# Reading a Nanobody Interface, One Substitution at a Time

The target is a DUF6388 family protein from *Robbsia*; the sequence shown may be one domain of it. The binder is a nanobody, a single antibody domain that meets its target mainly through three loops: CDR1, CDR2 and CDR3. Every structure and every binding outcome here is computed by structure prediction; none is measured in a laboratory.

Target sequence: MSPEQLAEATRRFLEKNPKIANRIDMAAISDARQHDVSEDETRRFHIERAIGQQARMFNLDPYRYLLRLGVDDPAERERLSDAYDREAAQELGMTLEEYRKPTAAH

Starting binder sequence: EVQLVESGGGVVQPGGSLRLSCVASRISLRLSTVAWYRQTPGNQRDWLATILPDGGAFYADSVKGRFTVSRDNAKNTVYLQMNSLRPEDTALYYCRDRLLGYWGQGTLVTVSS

Backbone model:
Amino acid sequence: MSPEQLAEATRRFLEKNPKIANRIDMAAISDARQHDVSEDETRRFHIERAIGQQARMFNLDPYRYLLRLGVDDPAERERLSDAYDREAAQELGMTLEEYRKPTAAH
Amino acid sequence: EVQLVESGGGVVQPGGSLRLSCVASRISLRLSTVAWYRQTPGNQRDWLATILPDGGAFYADSVKGRFTVSRDNAKNTVYLQMNSLRPEDTALYYCRDRLLGYWGQGTLVTVSS
């Protein structure tokens, strides 16, 4: 996905989850004080962790979850999702069909 | 700008070990699947190993048991531990982020007797 699509997905995640966004803000302030680190870096850590947790709740890997948030066009989402899996399948020497069968996690 | 930088390459004797690092800037690797590749002149890049966001790892048969991929999200870094190196492992080694699809510039590994 593009950097612009990732930024939009991140913005929409926070917009759609205001209670999570508030908890992230409070945790970022607390951690920055306690560990003498940037609030922005700490905020990014908490956002990414929360995205990963939400993806798991929807039974999606983080890439597919971010595509749903950051890419409005269903055809573009499908194209990006297929390209992602084709690259993984090619690495393993599999067809896309073989790669997508219910087997080991990836 | 997003950048991946590989390091830790060098010259090593057969049977030796090296640890490669892939450090990202302006992108967090926490949500990314990261893969290692290598390339010799005149050949396509060969896939070696992949590490998932949750830490699950996969290996090409040619390196299974000798190479280990790991991640340290606090340092925004993915590692490739290479053991029992052979002359055939001589190559330019790359990491790739699959979230945005960026490549590093590569780090050279030379295994010579």
């Amino acid at each position: 996905m593009s950097p612009e699509q990732l930024a939009e997905a991140t913005r929409r995640f926070l917009e759609k989850n205001p209670k999570i966004a508030n908890r992230i803000d409070m945790a970022a302030i607390s951690d920055a004080r306690q560990h003498d680190v940037s609030e922005d870096e700490t905020r990014r850590f908490h956002i990414e962790r929360a995205i990963g947790q939400q993806a798991r709740m929807f039974n999606l890997d983080p890439y597919r979850y971010l595509l749903r948030l950051g890419v409005d066009d269903p055809a573009e989402r499908e194209r990006l999702s297929d390209a992602y899996d084709r690259e993984a399948a090619q690495e393993l020497g599999m067809t896309l069909e073989e790669y997508r069968k219910p087997t080991a996690a990836h | 700008e997003v950048q991946l930088v590989e390091s830790g390459g060098g010259v090593v004797q057969p049977g030796g070990s090296l640890r490669l690092s892939c450090v990202a800037s302006r992108i967090s690797l926490r949500l990314s699947t990261v893969a290692w590749y290598r390339q010799t002149p005149g050949n396509q890049r060969d896939w070696l190993a992949t590490i998932l966001p949750d830490g699950g790892a996969f290996y090409a048969d040619s390196v299974k048991g000798r190479f280990t991929v790991s991640r340290d999200n606090a340092k925004n870094t993915v590692y490739l531990q290479m053991n029992s190196l052979r002359p055939e492992d001589t190559a330019l080694y790359y990491c790739r982020d699959r979230l945005l699809g960026y490549w590093g510039q590569g780090t050279l590994v030379t295994v010579s007797s």

Binder residues are numbered sequentially along the chain shown, not by an antibody scheme.

The site is mostly helical and mixes greasy patches with acidic spots. On the target, M1, P3, L6 and Y63 form a hydrophobic area, with I51 and P62 nearby. E48, E87 and E91 supply negative charge, and H106 lies in a loop near the chain's end.

In the starting model, binder CDR3 covers much of this. L99 and L100 sit on the greasy area around M1 and L6, R96 forms a salt bridge with E87, and R98 lies against Y84, E87 and A88. In CDR1, L31 rests on E48, I51 and P62, while S28 hydrogen-bonds to E48. In CDR2, T50 hydrogen-bonds to E91, P53 touches P62 and F58 touches H106.

Each step below alters the template, the best design so far. A variant becomes the new template only if it is predicted to bind better. Try to guess each answer before reading on.

## 1. L31R, L99P and Y102L

Can you tell whether L31→R, L99→P and Y102→L together compromise binding? Yes, the prediction is a large loss, and the starting design remains the template. L31 contacts E48, I51 and P62; L99 contacts M1, L6 and Y63 and shares a backbone-to-backbone hydrogen bond with M1; Y102 only grazes P3. The model can't place the variant reliably. Arginine's charge probably sits poorly beside I51 and P62, but the substitutions came together, so none can be singled out.

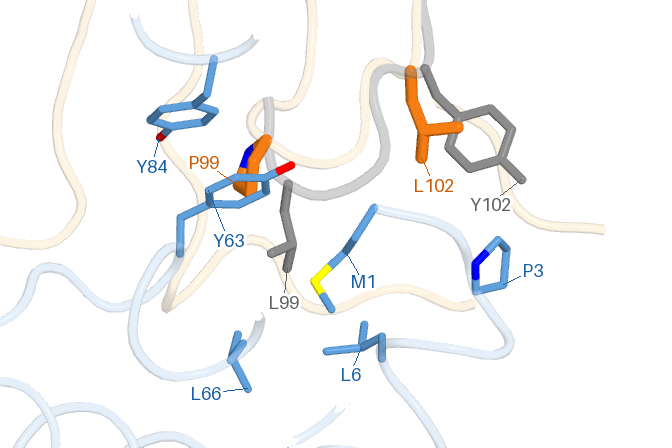
Close-up of L99→P and Y102→L laid onto the earlier design's pose, with the old side chains in gray, the new ones in orange and target residues M1, P3, L6, Y63, L66 and Y84 in blue. Dashes in these pictures mark polar contacts in a single prediction; a bond that most other predictions lack is treated as absent in the text.

## 2. S28N, L31M and R98N

How do S28→N, L31→M and R98→N alter the interaction between binder and target? It is predicted to be greatly diminished, so the template stands. S28 hydrogen-bonds to E48, L31 covers I51 and P62, and R98 lies along Y84, E87 and A88. With all three replaced, no dependable arrangement emerges. Asparagine at 98 removes a positive charge facing an acidic patch, which may contribute, though the shared outcome can't be divided.

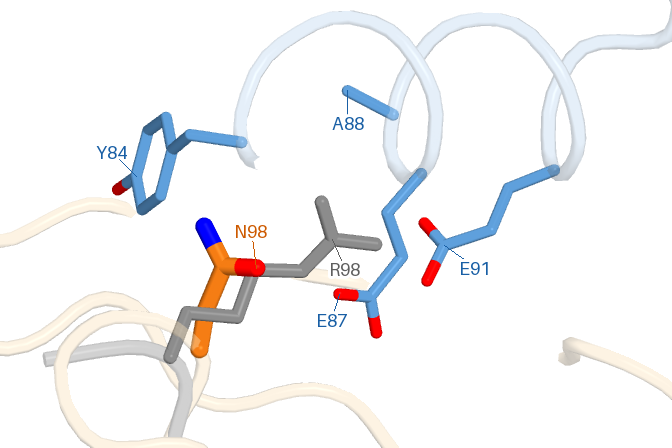
Close-up of R98→N laid onto the earlier design's pose, with target residues Y84, E87, A88 and E91.

## 3. L31R, L52P and R98K

Suppose the budget covers only variants that improve binding: do L31→R, L52→P and R98→K qualify? They don't; predicted binding falls sharply, and the template is unchanged. L31 and R98 both make substantial contact, whereas L52, in CDR2, merely brushes H106. The variant's pose is too uncertain to read. Lysine keeps the positive charge at 98, so charge loss there isn't the explanation. Proline may disturb the loop at 52, but this step can't isolate that.

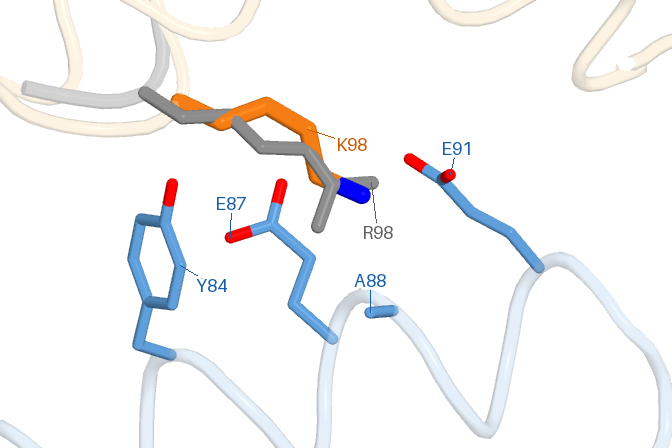
Close-up of R98→K laid onto the earlier design's pose, with target residues Y84, E87, A88 and E91.

## 4. L99F

What is your verdict on L99→F: a help, a hindrance, or neither? A hindrance, and a large one by prediction; leucine stays in the template. L99 sits in CDR3 against M1, L6 and Y63, with its backbone hydrogen-bonded to that of M1. Phenylalanine is also hydrophobic, yet the model loses its grip on the binding pose. Because this substitution stands alone, the drop belongs to it. The likely reason is size: a bulky, rigid ring may not fit where leucine does.

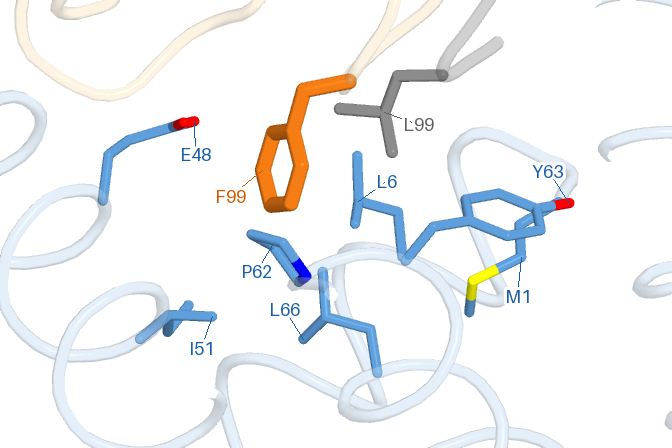
Close-up of L99→F, with target residues M1, L6, E48, I51, P62, Y63 and L66.

## 5. S28K and L52E

Are S28→K and L52→E expected to increase the binder's affinity for the target? No; a large decrease is expected, and the template is kept. S28 hydrogen-bonds to E48 and rests against it, while L52 has only a slight touch on H106. Lysine's charge is opposite to that of E48, so a loss is not the obvious guess. The earlier contacts don't explain the result, and no trustworthy new pose is available to help.

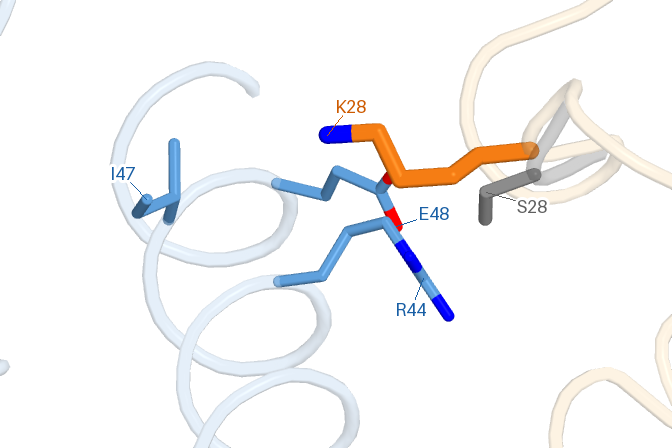
Close-up of S28→K laid onto the earlier design's pose, with target residues R44, I47 and E48.

## 6. R30K

Does R30→K compromise binding? Yes, the predicted loss is large, so R30 stays. This CDR1 arginine lies against F45 and E48. Lysine preserves the positive charge, but the variant gives no reliable pose. As a lone substitution it carries the whole effect, yet the contacts offer no clear reason why so conservative a swap should cost so much.

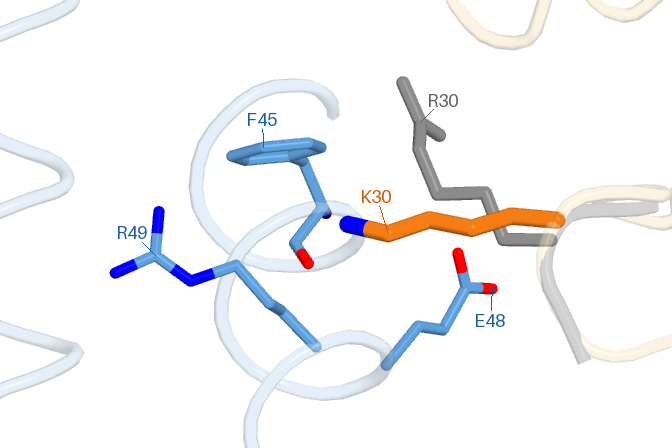
Close-up of R30→K laid onto the earlier design's pose, with target residues F45, E48 and R49.

## 7. L52N

How does L52→N alter the interaction? It is enhanced, according to the prediction, and N52 enters the template. The leucine barely reaches H106, and the asparagine has no lasting contact with the target in this model. The improvement belongs to this single substitution, but the contacts don't show where it comes from. All that is visible is that little is given up when this leucine goes.

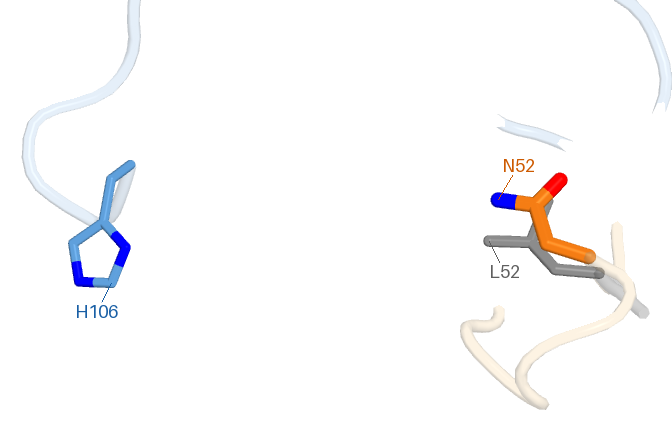
Close-up of L52→N, with target residue H106.

## 8. R30A, F58Y and L99M

With money only for improvements, would you fund R30→A, F58→Y and L99→M? They qualify; predicted binding goes up, and all three join the template. A30 keeps its contact with E48 but gives up F45. Y58, in CDR2, settles against L92, which F58 only skimmed. M99 keeps the backbone hydrogen bond to M1 and the contacts with M1, L6 and Y63, and adds L66. Nearby, R98 exchanges a hydrogen bond to the backbone of Y84 for a salt bridge with E91, and W47 leaves L92. Methionine's longer, flexible side chain plausibly helps it reach L66, but the credit is shared.

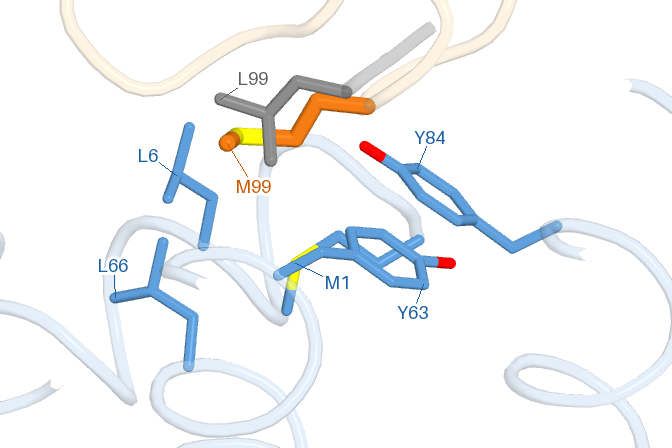
Close-up of L99→M, with target residues M1, L6, Y63, L66 and Y84.

## 9. L31F

Is L31→F a help, a hindrance, or neither? A hindrance, by prediction, though the pose survives; L31 stays in the template. F31 keeps the contacts with E48, I51 and P62 and adds L66, and the backbone of T33 gains a hydrogen bond to Y84. Meanwhile M99 loses its contact with L66. Perhaps the larger ring displaces methionine from that spot, so new contact at one position is paid for at another.

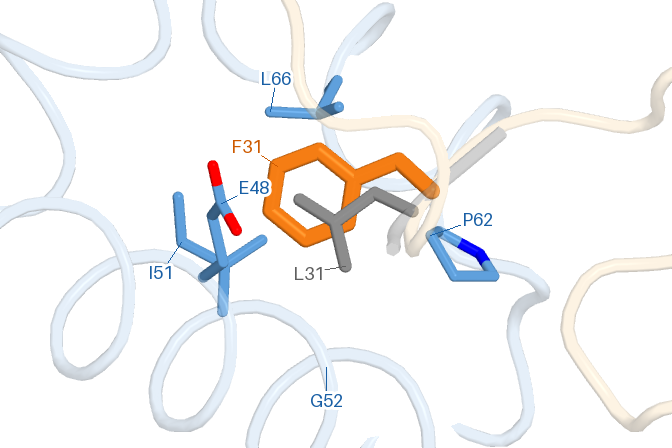
Close-up of L31→F, with target residues E48, I51, G52, P62 and L66.

## 10. L100G

Is L100→G expected to raise affinity? No; a decrease is expected, and the template keeps its leucine. L100 lies in CDR3 against M1, S2, P3 and L6. Glycine has no side chain to fill that space and retains only a faint touch on M1, while neighboring M99 also stops packing against M1. Lost hydrophobic contact is the natural inference, and no other substitution clouds it.

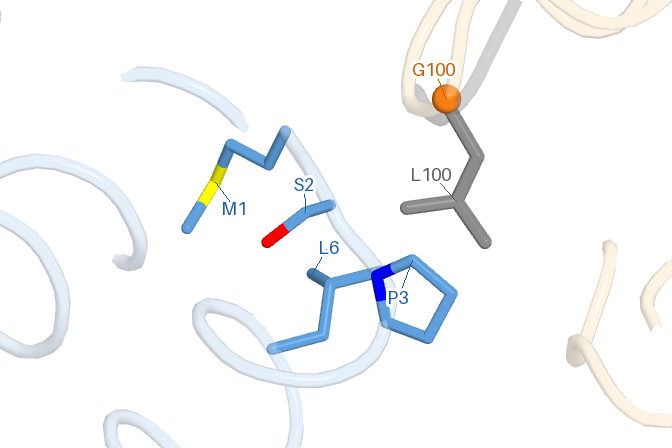
Close-up of L100→G, with target residues M1, S2, P3 and L6.

## 11. S28D and T33S

Do S28→D and T33→S compromise binding? No, predicted binding is essentially intact, but with no improvement the template doesn't change. D28 forms a salt bridge with R44 while sitting close to E48, which has the same charge. S33 keeps a hydrogen bond to Y84 and adds one through its backbone. Elsewhere, Y58 gains contact with E91, Y37 and W47 lose their hydrogen bonds to E91, and M99 leaves L66. Attraction to R44 may be offset by repulsion from E48 and these other losses.

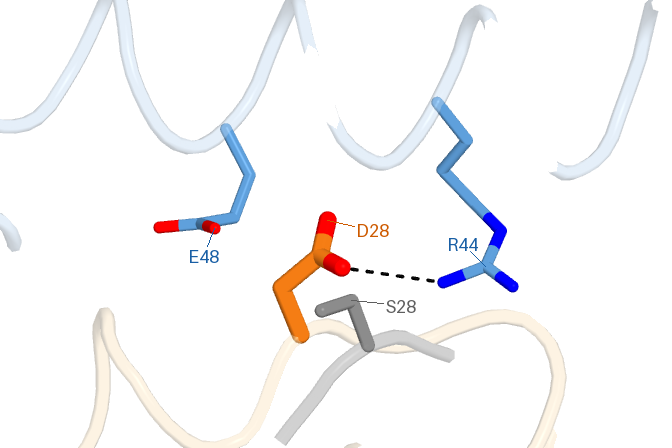
Close-up of S28→D, with target residues R44 and E48.

## 12. M99W and Y102V

How do M99→W and Y102→V alter the interaction? The prediction is that they diminish it severely, and the template holds. M99 covers M1, L6, Y63 and L66; Y102 just meets P3. No believable pose remains after the change. Tryptophan is much bulkier than methionine and may not fit, in keeping with F99 earlier, though Y102→V could also play a part.

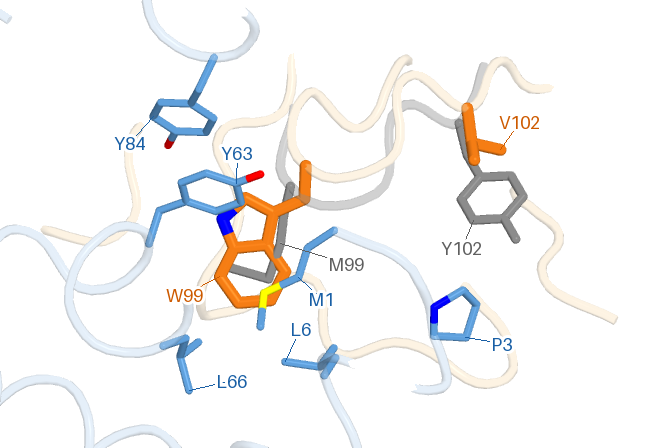
Close-up of M99→W and Y102→V, with target residues M1, P3, L6, Y63, L66 and Y84.

## 13. A30T, R96W and M99L

Would A30→T, R96→W and M99→L earn a place in an improvements-only budget? They wouldn't; predicted binding drops heavily, and the template remains. A30 touches E48, R96 pairs with E87 in a salt bridge, and M99 covers the greasy patch. Leucine at 99 was present in the starting design, so it is not an obvious culprit. Tryptophan can't replace arginine's charge opposite E87, which may matter, but the step doesn't separate the three.

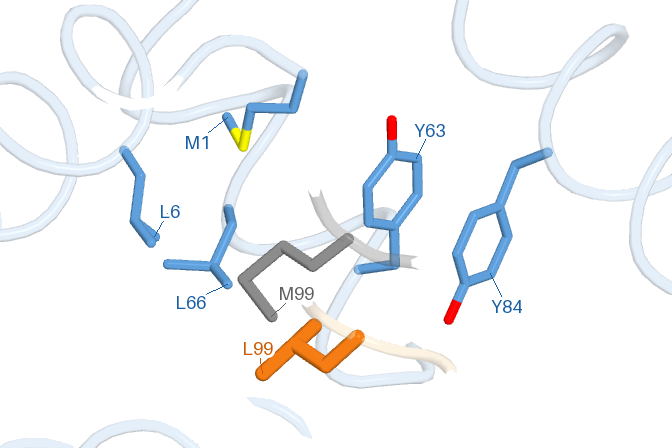
Close-up of M99→L, with target residues M1, L6, Y63, L66 and Y84.

## 14. R96Y and L100P

Your verdict on R96→Y with L100→P: help, hindrance, or neither? A hindrance, with a large predicted loss and no change of template. R96 holds its salt bridge with E87, and L100 rests on M1, S2, P3 and L6. Tyrosine lacks the positive charge, and proline is smaller than leucine and restricts the backbone. Either could unsettle CDR3, whose placement the model can no longer resolve.

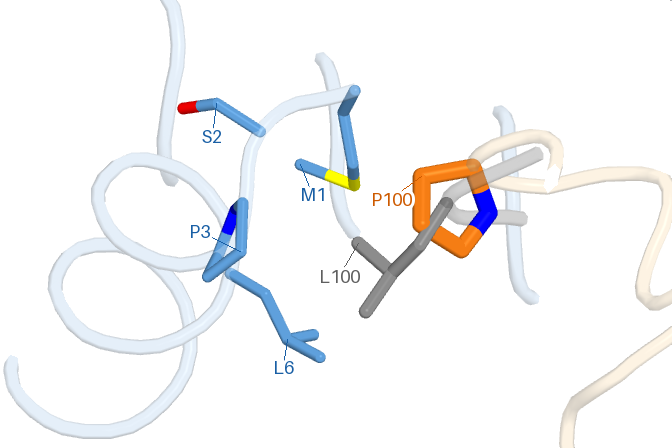
Close-up of L100→P laid onto the earlier design's pose, with target residues M1, S2, P3 and L6.

## 15. P53K, Y58H and R96S

Should we expect P53→K, Y58→H and R96→S to increase affinity? No; a steep decrease is expected, and the template is retained. P53 sits against P62, Y58 against L92, and R96 forms its salt bridge with E87. Serine carries no charge to answer E87, a plausible part of the loss. The variant has no secure pose, so the shares of the other two stay unknown.

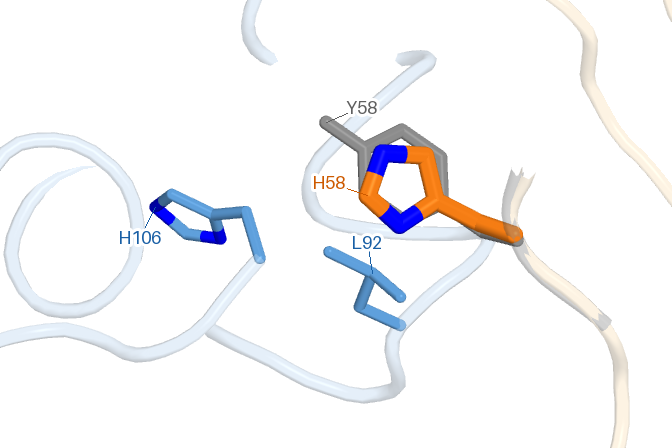
Close-up of Y58→H laid onto the earlier design's pose, with target residues L92 and H106.

## 16. L31Q and P53A

Do L31→Q and P53→A compromise binding? Yes, severely, by prediction, so both original residues stay. L31 and P53 come from different loops but both touch P62, and L31 also reaches E48 and I51. Polar glutamine and small alanine probably make a weaker hydrophobic cover there. The model finds no convincing pose, and which change matters more is unresolved.

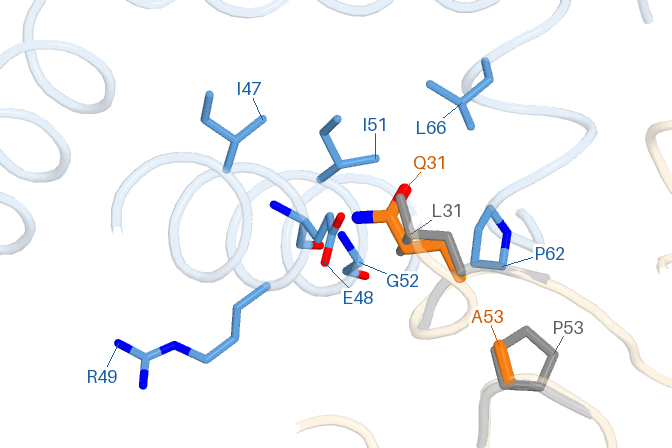
Close-up of L31→Q and P53→A laid onto the earlier design's pose, with target residues I47, E48, R49, I51, G52, P62 and L66.

## 17. S28G and T50W

How do S28→G and T50→W alter the interaction? It is predicted to be enhanced, and both enter the template. G28 gives up serine's hydrogen bond to E48, keeping only a light touch on R44 and E48. W50, in CDR2, trades threonine's hydrogen bond to E91 for broad contact with A88, E91 and L92. Y37 now rests on E91, W47 on L92 and Y58 on A105. In exchange, T33 loses its hydrogen bond to Y84, W47 loses its own to E91, and R96 no longer packs against E87. Tryptophan's large aromatic surface is the likelier source of the improvement, though the pair was never separated.

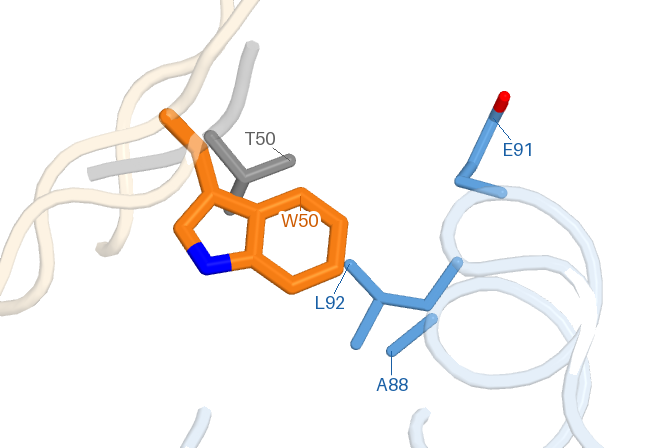
Close-up of T50→W, with target residues A88, E91 and L92.

## 18. Y58F and R96T

Last question for the improvements-only budget: do Y58→F and R96→T qualify? They don't; predicted binding goes down, and the template stays. Y58 contacts A105 and H106, and its side chain hydrogen-bonds to the backbone of H106. F58 keeps only the packing on H106. T96 has no stable contact, so the salt bridge with E87 is gone, while L31 gains L66. Losing these polar and charged interactions fits the decline, with the blame shared.

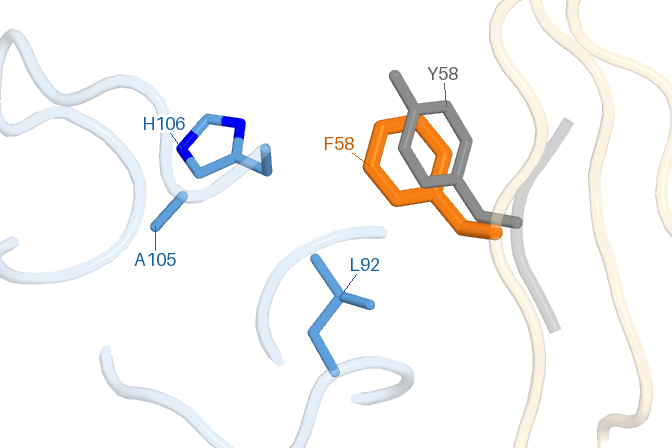
Close-up of Y58→F, with target residues L92, A105 and H106.

## The design that remains

The best design is therefore the template from step 17. It carries S28→G, R30→A, T50→W, L52→N, F58→Y and L99→M, and its predicted binding is far better than the starting design's. In its final model, the side chain of N52 hydrogen-bonds to the backbone of H106, a contact absent when that substitution was introduced.

Final binder sequence: EVQLVESGGGVVQPGGSLRLSCVASRIGLALSTVAWYRQTPGNQRDWLAWINPDGGAYYADSVKGRFTVSRDNAKNTVYLQMNSLRPEDTALYYCRDRMLGYWGQGTLVTVSS

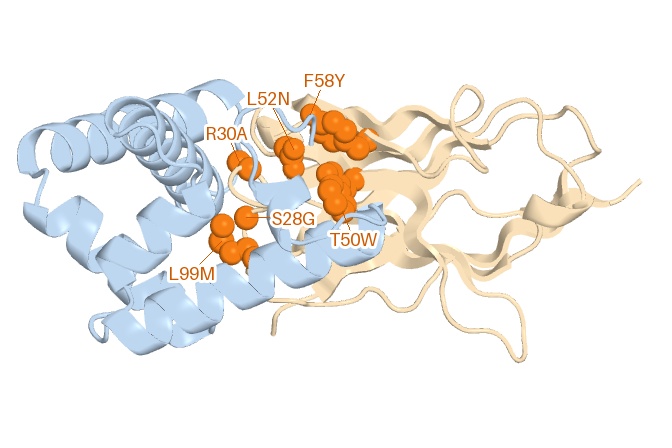
The whole final complex, with the target in pale blue, the binder in pale orange and the side chains that differ from the start as orange spheres.

## What this target wants from a binder

The predictions favor a CDR3 that buries hydrophobic side chains against M1, P3, L6, Y63 and L66. Position 99 suits a flexible, medium-sized one: leucine serves and methionine sits in the best design, whereas phenylalanine alone causes a large loss and tryptophan fails in company. Position 100 favors leucine; glycine alone weakens binding, and proline appears only in a failed pair.

Beside that patch, position 31 also favors leucine, facing E48, I51 and P62. Phenylalanine alone is worse, and arginine, methionine and glutamine appear only in failed combinations. Proline at 53 supports the same area, though its replacements were never tested alone.

The acidic side of the site favors arginine at 96 and 98. Every replacement at either position accompanies a loss, but always alongside other changes, so the case is consistent rather than proven.

In CDR2, the predictions favor a broad aromatic at 50, over A88, E91 and L92, and tyrosine at 58, which offers both packing and a hydrogen bond near H106. Both arrived with other substitutions. Asparagine at 52 has firmer support, since it improved the prediction alone.

CDR1 teaches caution. Alanine at 30 and glycine at 28 are accepted within improved combinations, yet lysine at 30 alone is costly for reasons the contacts don't reveal. Overall, the predictions advise against oversized rings at 99, lost side-chain volume at 100, and giving up positive charge opposite E87.